The target is a YHS domain protein from Legionellaceae.

Target sequence: MRNLRSGCIFLVSFFSLIFNLHAAKAFETQALGANGYDLVAYQTDDKAVPGSSDFFSFNNGVTYLFATQSHKDLFDKNPMKYLPAYGGYCAMAMTLGKKHPTDPQAFLVVDGKLYLNKAKVRDKWLQDIPGHIKKADAIWEKIKDTDPAKL

Starting minibinder sequence: SNAAKKKKVKDLADALLKALDNGEDTDEPSFDLAMAAVDGDPKIDKMAKKLWKLQREGKVGDMKKLTDEIVAAHNKKVDAQ

A model of the two together, with the target as the first chain:
Amino acid sequence: MRNLRSGCIFLVSFFSLIFNLHAAKAFETQALGANGYDLVAYQTDDKAVPGSSDFFSFNNGVTYLFATQSHKDLFDKNPMKYLPAYGGYCAMAMTLGKKHPTDPQAFLVVDGKLYLNKAKVRDKWLQDIPGHIKKADAIWEKIKDTDPAKL
Amino acid sequence: SNAAKKKKVKDLADALLKALDNGEDTDEPSFDLAMAAVDGDPKIDKMAKKLWKLQREGKVGDMKKLTDEIVAAHNKKVDAQ
Repeated sequence: MRNLRSGCIFLVSFFSLIFNLHAAKAFETQALGANGYDLVAYQTDDKAVPGSSDFFSFNNGVTYLFATQSHKDLFDKNPMKYLPAYGGYCAMAMTLGKKHPTDPQAFLVVDGKLYLNKAKVRDKWLQDIPGHIKKADAIWEKIKDTDPAKL
Repeated sequence: SNAAKKKKVKDLADALLKALDNGEDTDEPSFDLAMAAVDGDPKIDKMAKKLWKLQREGKVGDMKKLTDEIVAAHNKKVDAQ
């Protein structure tokens, strides 16, 4: 009885370990959108506002936080209105074909579209906004489905 | 100034070379180098893409050589302006 119970515990623990490794890897790749900043506030307030764990939505495998129930409701009604360009990757890095993280304070809303950047490249982004958008848009269409690790 | 542009790219290349020598993460220093050196130049852009390919393949020696080539190409571009 002990050997059978130990064997069953070992098999369950082995599958649980493998499952936990896959779950941990999936959790590590499941991004907190915009570093937990409220995507609606960028549009309505022109401001980087931290979201709250009280108001959240899932969209396409990503968790988004909102500062208010009202902002969550607006996002849920029309997510495409508030989702950032380039899957939320750095817009200036996109002009180089690289998918890089962003800083929440380094943003610009242009014609109703949110663009996020790393802080250290924000000034370069601002030097030619239409030119950078044109280049980043073209590159995004080529690489939007490509794993960042392969760029 | 041209000297300032060259110094910036050289300093960023040296940071990448140091990270390679120390076995440190190269994602940030390679990004910083490319952002400064490419500056809209399609030849240097291609070199930066190759650098990131070598980075994913773990080819440290080839990365060090290409880093020096990027600096040289940048300096040549700056001198021709």

All structures and binding effects described here come from computation, not from measurement.

## Phe31Asn

The first variant, Phe31Asn in the binder's second helix, brought a large predicted loss. Phe31 had nestled against the target's Ala93, His100, Lys118, Lys120 and Val121, and with asparagine the binder could not be placed reliably. A small polar amide probably cannot cover the surface that these residues offer, which includes the nonpolar stems of the lysines.

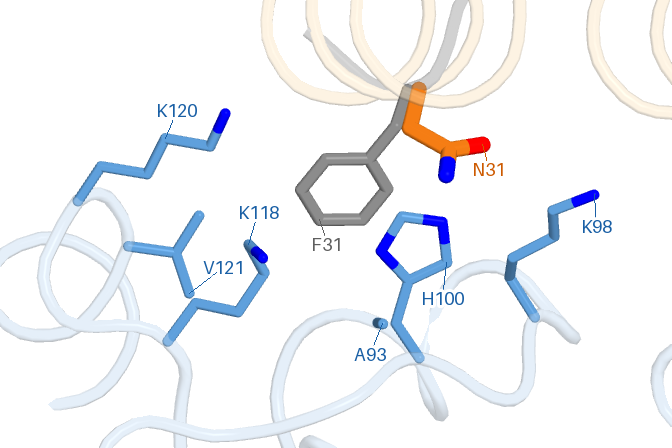
Phe31Asn laid onto the parent's pose, with the old side chain in gray, the new one in orange and target residues, including Ala93, His100 and Val121, in blue. Dashes in these pictures mark polar contacts in a single prediction; a bond that most other predictions lack is treated as absent in the text.

## Lys18Ala

Lys18Ala, in the first helix, gave a predicted gain and became the new parent. Neither lysine nor alanine made lasting contact with the target, so contacts do not explain the result. Alanine favors helices and may have steadied the binder's own fold.

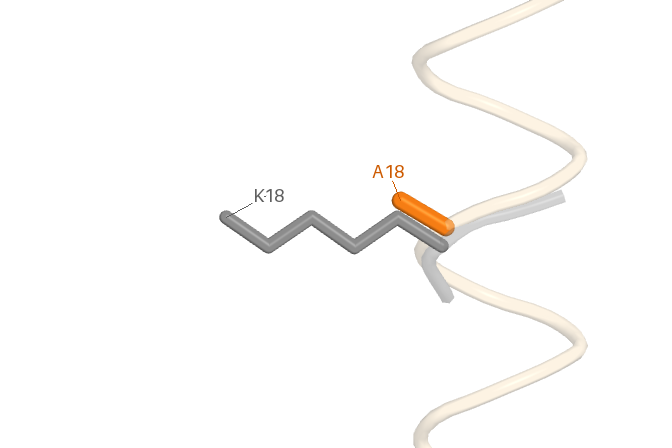
Lys18Ala, with no target residue near enough to show.

## Ala34Arg

A large predicted loss followed from Ala34Arg in the second helix. Ala34 had only grazed the target's Leu96, and the arginine variant had no convincing bound arrangement. A long, charged side chain may be hard to accommodate beside that hydrophobic leucine.

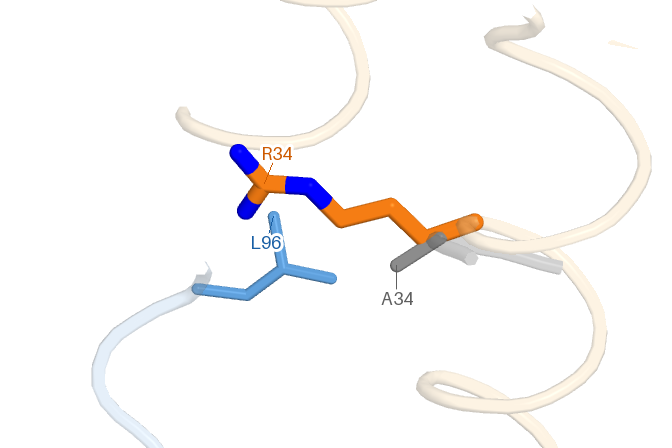
Ala34Arg beside the target's Leu96.

## Met35Gln

One residue along, Met35Gln caused a large predicted loss. Methionine had rested against the target's Met92, Leu96, Val121 and Lys124. Glutamine still met Leu96 and Val121, and formed a hydrogen bond to the backbone of Met92, along with a backbone hydrogen bond to Lys124. Those bonds apparently did not repay the cost of moving a polar amide out of water and into a greasy patch.

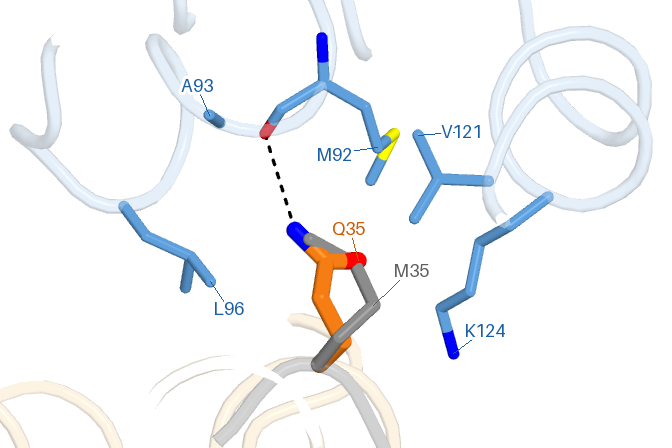
Met35Gln among the target's Met92, Ala93, Leu96, Val121 and Lys124.

## Arg56Lys

Arg56Lys kept the positive charge at this third-helix position and produced a large predicted loss. Arginine had lain against the target's Lys150 and hydrogen-bonded to the backbone of Lys150 and Leu151, at the end of the chain. Lysine kept the packing and the bond to Leu151, but lost the bond to Lys150. Arginine's broad guanidinium group can span neighboring backbone oxygens, which may matter more here than charge alone.

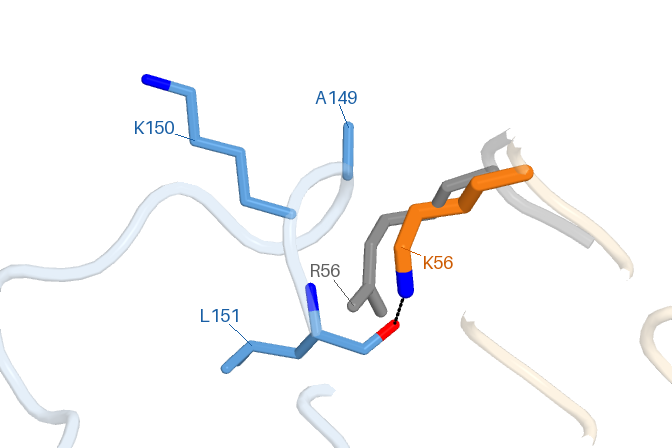
Arg56Lys next to the target's Ala149, Lys150 and Leu151.

## Ala34Leu

Back in the second helix, Ala34Leu came out as a predicted loss. Like alanine, leucine only brushed the target's Leu96, while the binder's Trp52 lost its contact with that residue. New interactions appeared elsewhere, including a salt bridge from binder Asp45 to target Lys135. The extra bulk seems to have shifted the interface without adding useful packing of its own.

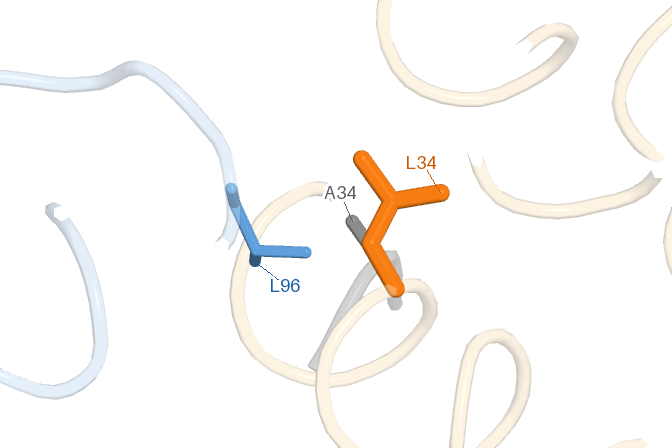
Ala34Leu with the target's Leu96.

## Ala34Thr

Ala34Thr put a smaller, branched residue at the same site, and the result was a predicted loss. Contact with the target's Leu96 stayed marginal. Despite some new contacts elsewhere, binder Glu28 lost its salt bridge to target Lys118, and binder Met35 stopped packing against target Lys124. Charged, nonpolar and polar replacements had all fallen behind alanine, suggesting that small size is what suits this position.

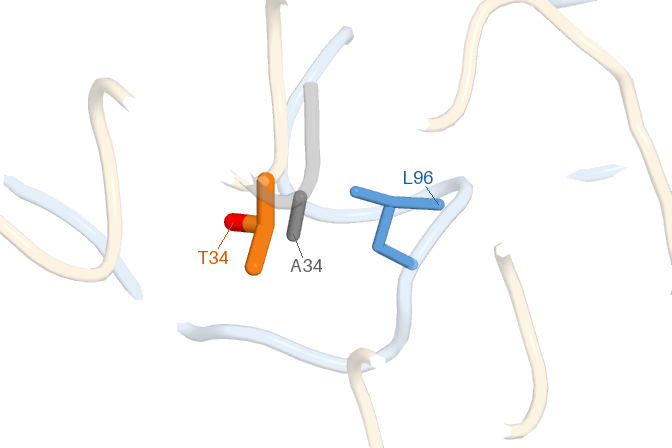
Ala34Thr near the target's Leu96.

## Phe31Tyr

Adding a hydroxyl to the ring with Phe31Tyr led to a predicted loss. In the parent, Phe31 touched the target's Ala93, Leu96, His100, Lys120 and Val121. Tyrosine stayed with Ala93, Leu96 and His100 but let go of Lys120 and Val121. A hydroxyl needs both room and a polar partner, and it may have forced the ring to sit differently.

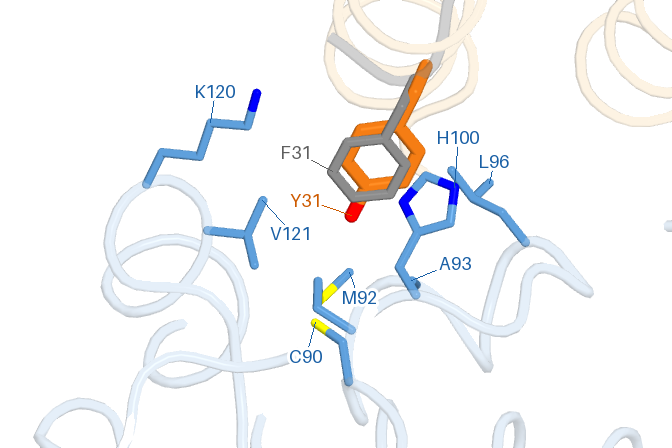
Phe31Tyr amid target residues including Ala93, Leu96, His100, Lys120 and Val121.

## Phe31Leu

Phe31Leu removed the ring while keeping the position hydrophobic, and it registered a predicted loss. Leucine reached the target's Ala93, Lys98 and His100, but not Leu96, Lys120 or Val121. Binder Met35 picked up a contact with target Ala93. Together with the asparagine and tyrosine variants, this suggests that the site prefers a broad, flat and wholly nonpolar side chain.

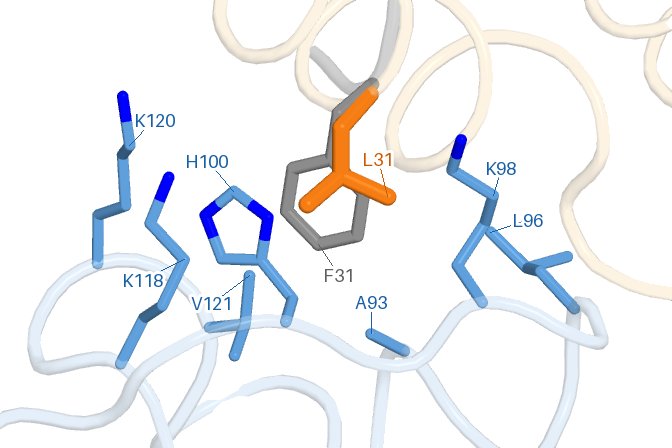
Phe31Leu with target residues including Ala93, Leu96, Lys98, His100 and Val121.

## Asp14Lys

Asp14Lys reversed a charge in the first helix and yielded a predicted gain. It joined Lys18Ala in the parent. Position 14 had no stable contact with the target before or after, but binder Asp27 gained a hydrogen bond to target His100, and binder Phe31 gained packing against target Lys118. The effect was presumably indirect, and the contacts do not reveal how it arose.

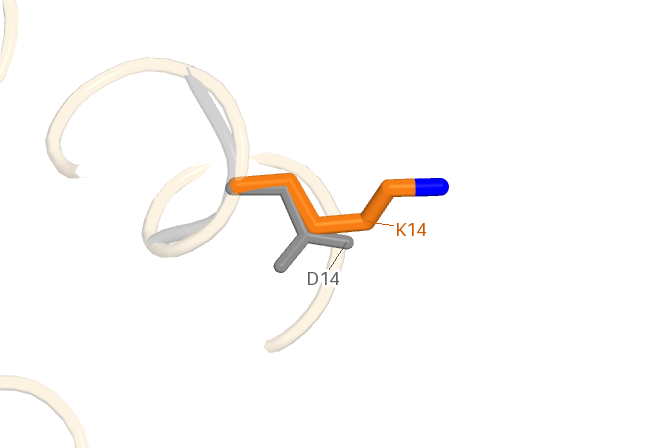
Asp14Lys, with no target residue close enough to be drawn.

## Trp52Met

In the third helix, Trp52Met resulted in a predicted loss. Methionine touched the same target residues as tryptophan, Leu96 and Lys98, but the surrounding interface rearranged. The binder's Phe31 and Val38 both came away from Leu96, and Val38 met the target's Lys124 instead. The large, rigid indole ring may help seat the binder around Leu96 in a way that a flexible chain cannot.

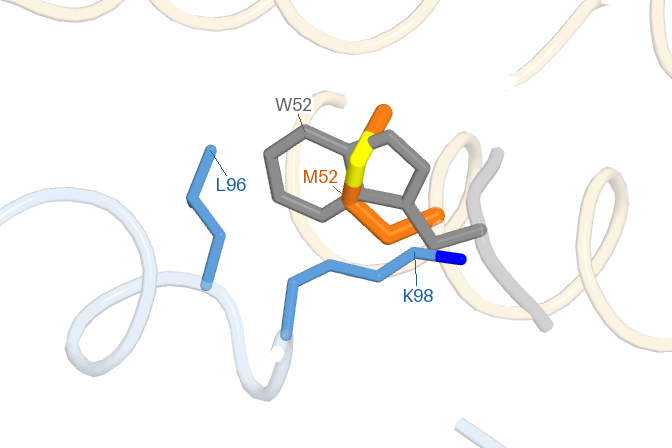
Trp52Met by the target's Leu96 and Lys98, with the parent laid onto the variant's pose.

## Trp52Gln

With Trp52Gln, the predicted loss was large. Glutamine also reached the target's Leu96 and Lys98, and binder Gln55 gained a hydrogen bond to Lys98. However, binder Val38 left Leu96, and target Lys124 lost both its packing with binder Met35 and its salt bridge with binder Asp39. Glutamine gives up hydrophobic character as well as size, which could explain why it cost more than methionine.

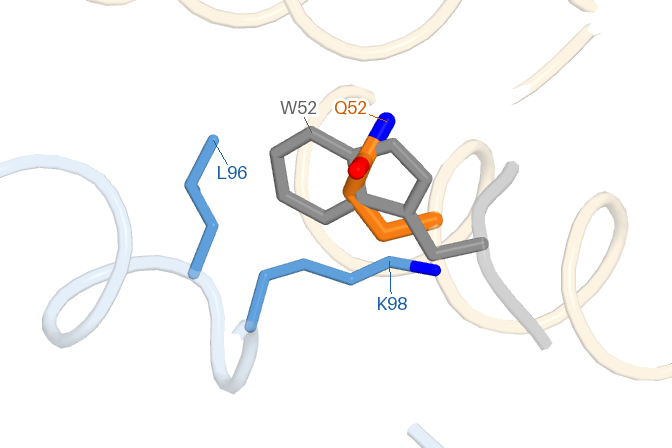
Trp52Gln by the target's Leu96 and Lys98, with the parent superimposed on the variant's pose.

## Glu28Ser

Glu28Ser, early in the second helix, showed a predicted loss. Glutamate had formed salt bridges with the target's Lys118 and Lys120, whereas serine scarcely reached Lys120. Binder Phe31 also lost its contact with Lys118. A short, neutral side chain probably lacks both the reach and the charge to engage these lysines.

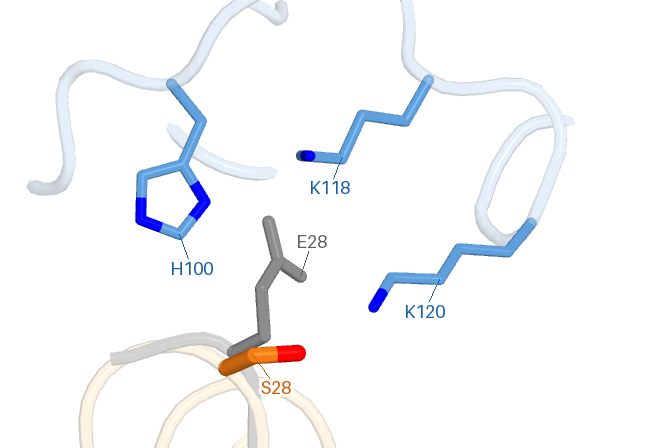
Glu28Ser near the target's His100, Lys118 and Lys120.

## Met35Leu

Met35Leu left predicted binding essentially unchanged, and the parent kept its methionine. Leucine covered the same target residues, Met92, Leu96, Val121 and Lys124. The backbone hydrogen bond to Lys124 disappeared, as did binder Phe31's contacts with target Lys118 and Lys120, at no evident cost. Set beside the glutamine variant, this suggests that position 35 needs a nonpolar side chain of about this size more than it needs methionine itself.

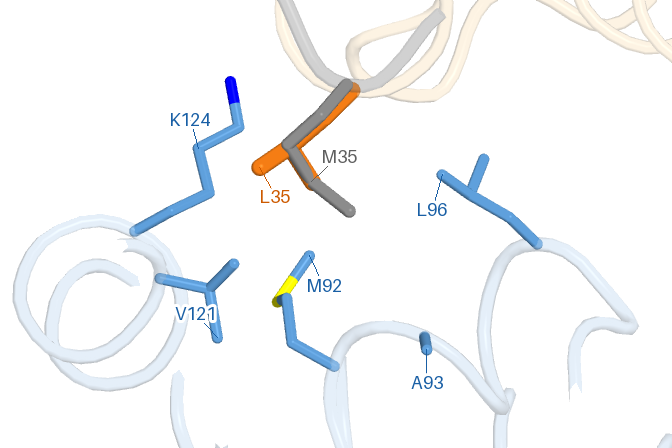
Met35Leu among the target's Met92, Ala93, Leu96, Val121 and Lys124.

## Asp27Leu

Near the start of the second helix, Asp27Leu incurred a large predicted loss. Aspartate had made a salt bridge with the target's Lys98 and a hydrogen bond to its His100. Leucine merely leaned on His100, and binder Phe31 lost touch with target Leu96. Binder Glu28 took over hydrogen bonding to His100 without rescuing the variant, which hints that the charge pairing with Lys98 mattered.

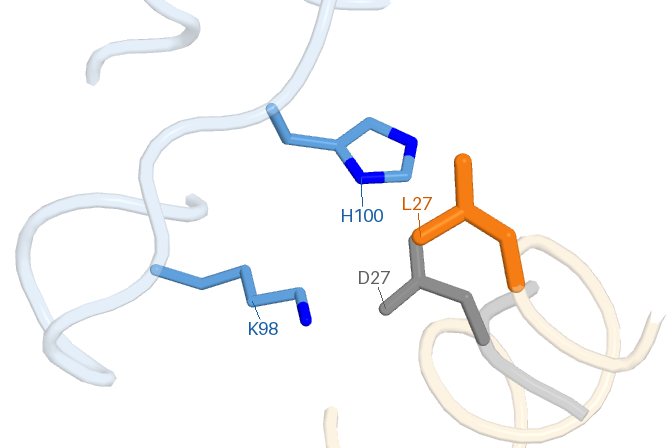
Asp27Leu beside the target's Lys98 and His100.

## Glu28Asp

Glu28Asp shortened the acidic side chain by one carbon, and a large predicted loss followed. The salt bridges to the target's Lys118 and Lys120 gave way to a glancing contact with its His100. Binder Asp27 also lost its links to target Lys98 and His100, and binder Phe31 lost target Leu96. Aspartate fared worse than neutral serine, perhaps because a charge held too near the backbone both misses the lysines and disturbs Asp27 next door.

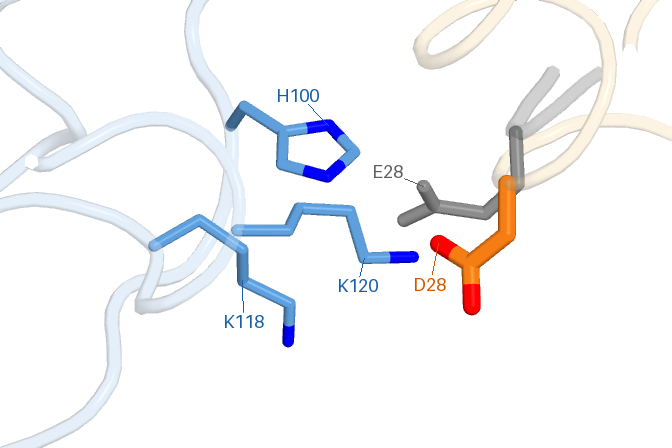
Glu28Asp with the target's His100, Lys118 and Lys120.

## Glu28Arg

Reversing the charge with Glu28Arg meant a large predicted loss. Where glutamate had paired with the target's Lys118 and Lys120, arginine left the binder without a dependable modelled position. Repulsion from those lysines is a likely cause, though there were no reliable contacts to inspect.

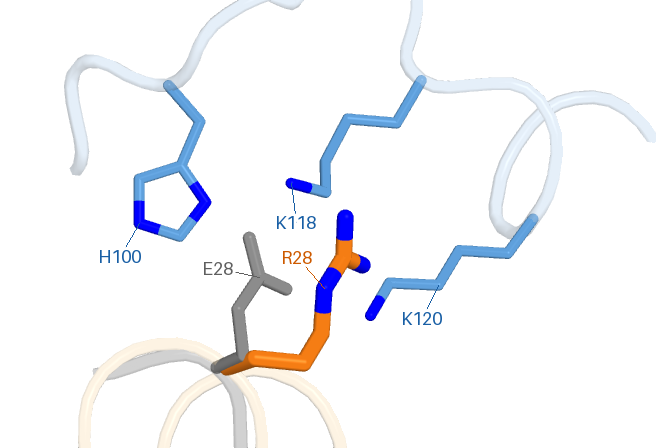
Glu28Arg laid onto the parent's pose, near the target's His100, Lys118 and Lys120.

## Asp27Pro

The outcome of Asp27Pro was a large predicted loss. Proline made no persistent contact in place of aspartate's bonds to the target's Lys98 and His100. Binder Phe31 slipped off target Leu96 and Lys118, and binder Arg56 no longer lay against target Lys150. Proline may have altered the backbone, but the similar result with leucine points to the missing carboxylate as a shared cause.

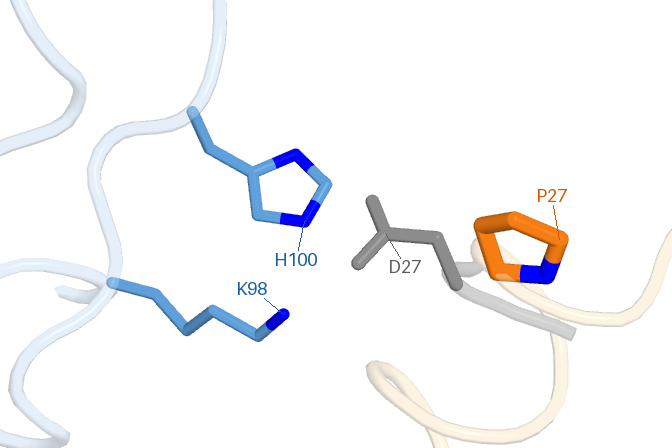
Asp27Pro with the target's Lys98 and His100.

## Arg56Trp

Arg56Trp placed an aromatic ring in the third helix and gave a large predicted loss. The parent's arginine had rested on the target's Lys150 and hydrogen-bonded to the backbone of Leu151, while tryptophan met only the target's Ala149. As with lysine, the replacement seems unable to match the guanidinium group's hold on the end of the target chain.

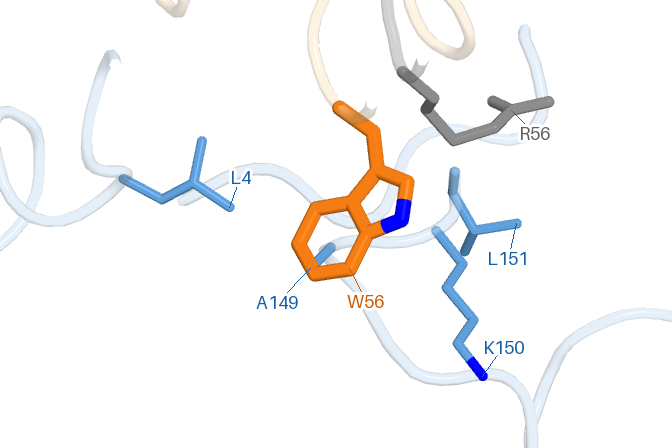
Arg56Trp next to the target's Ala149, Lys150 and Leu151.

## The final design

The best design carried Asp14Lys and Lys18Ala, which together amounted to a large predicted gain over the start. Its interface was modelled with confidence, and both edits lay in the first helix, without lasting target contacts of their own.

Final sequence: SNAAKKKKVKDLAKALLAALDNGEDTDEPSFDLAMAAVDGDPKIDKMAKKLWKLQREGKVGDMKKLTDEIVAAHNKKVDAQ

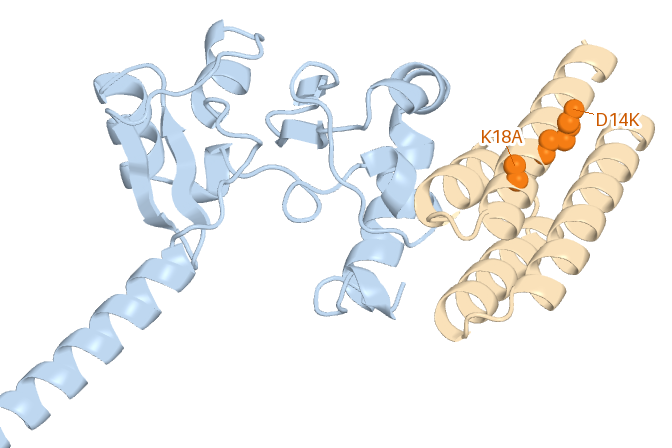
The final complex, with the target in pale blue, the binder in pale orange and the side chains from Asp14Lys and Lys18Ala as orange spheres.

## What this target wants

The predictions favor a hydrophobic center laid over the target's Met92, Ala93, Leu96 and Val121. On the binder, that means phenylalanine at 31, methionine or leucine at 35 and tryptophan at 52, with a small alanine at 34. Binder Val38 also contacted Leu96, though it was never varied.

Around that center, they favor acids placed to meet the target's lysines: binder Asp27 for target Lys98 and His100, and the full length of binder Glu28 for target Lys118 and Lys120. The binder's Asp32 and Asp39, also untested, paired with target Lys120 and Lys124, respectively. At binder position 56, arginine is preferred for engaging the backbone at the target's C-terminal end.

The predictions argue against polar replacements at binder positions 31, 35 and 52, added bulk at 34, and removal of the acids at 27 and 28. Keeping the charge was not enough either, since Glu28Asp and Arg56Lys both brought large predicted losses. They favor preserving these contacts and making adjustments away from the interface, as at positions 14 and 18.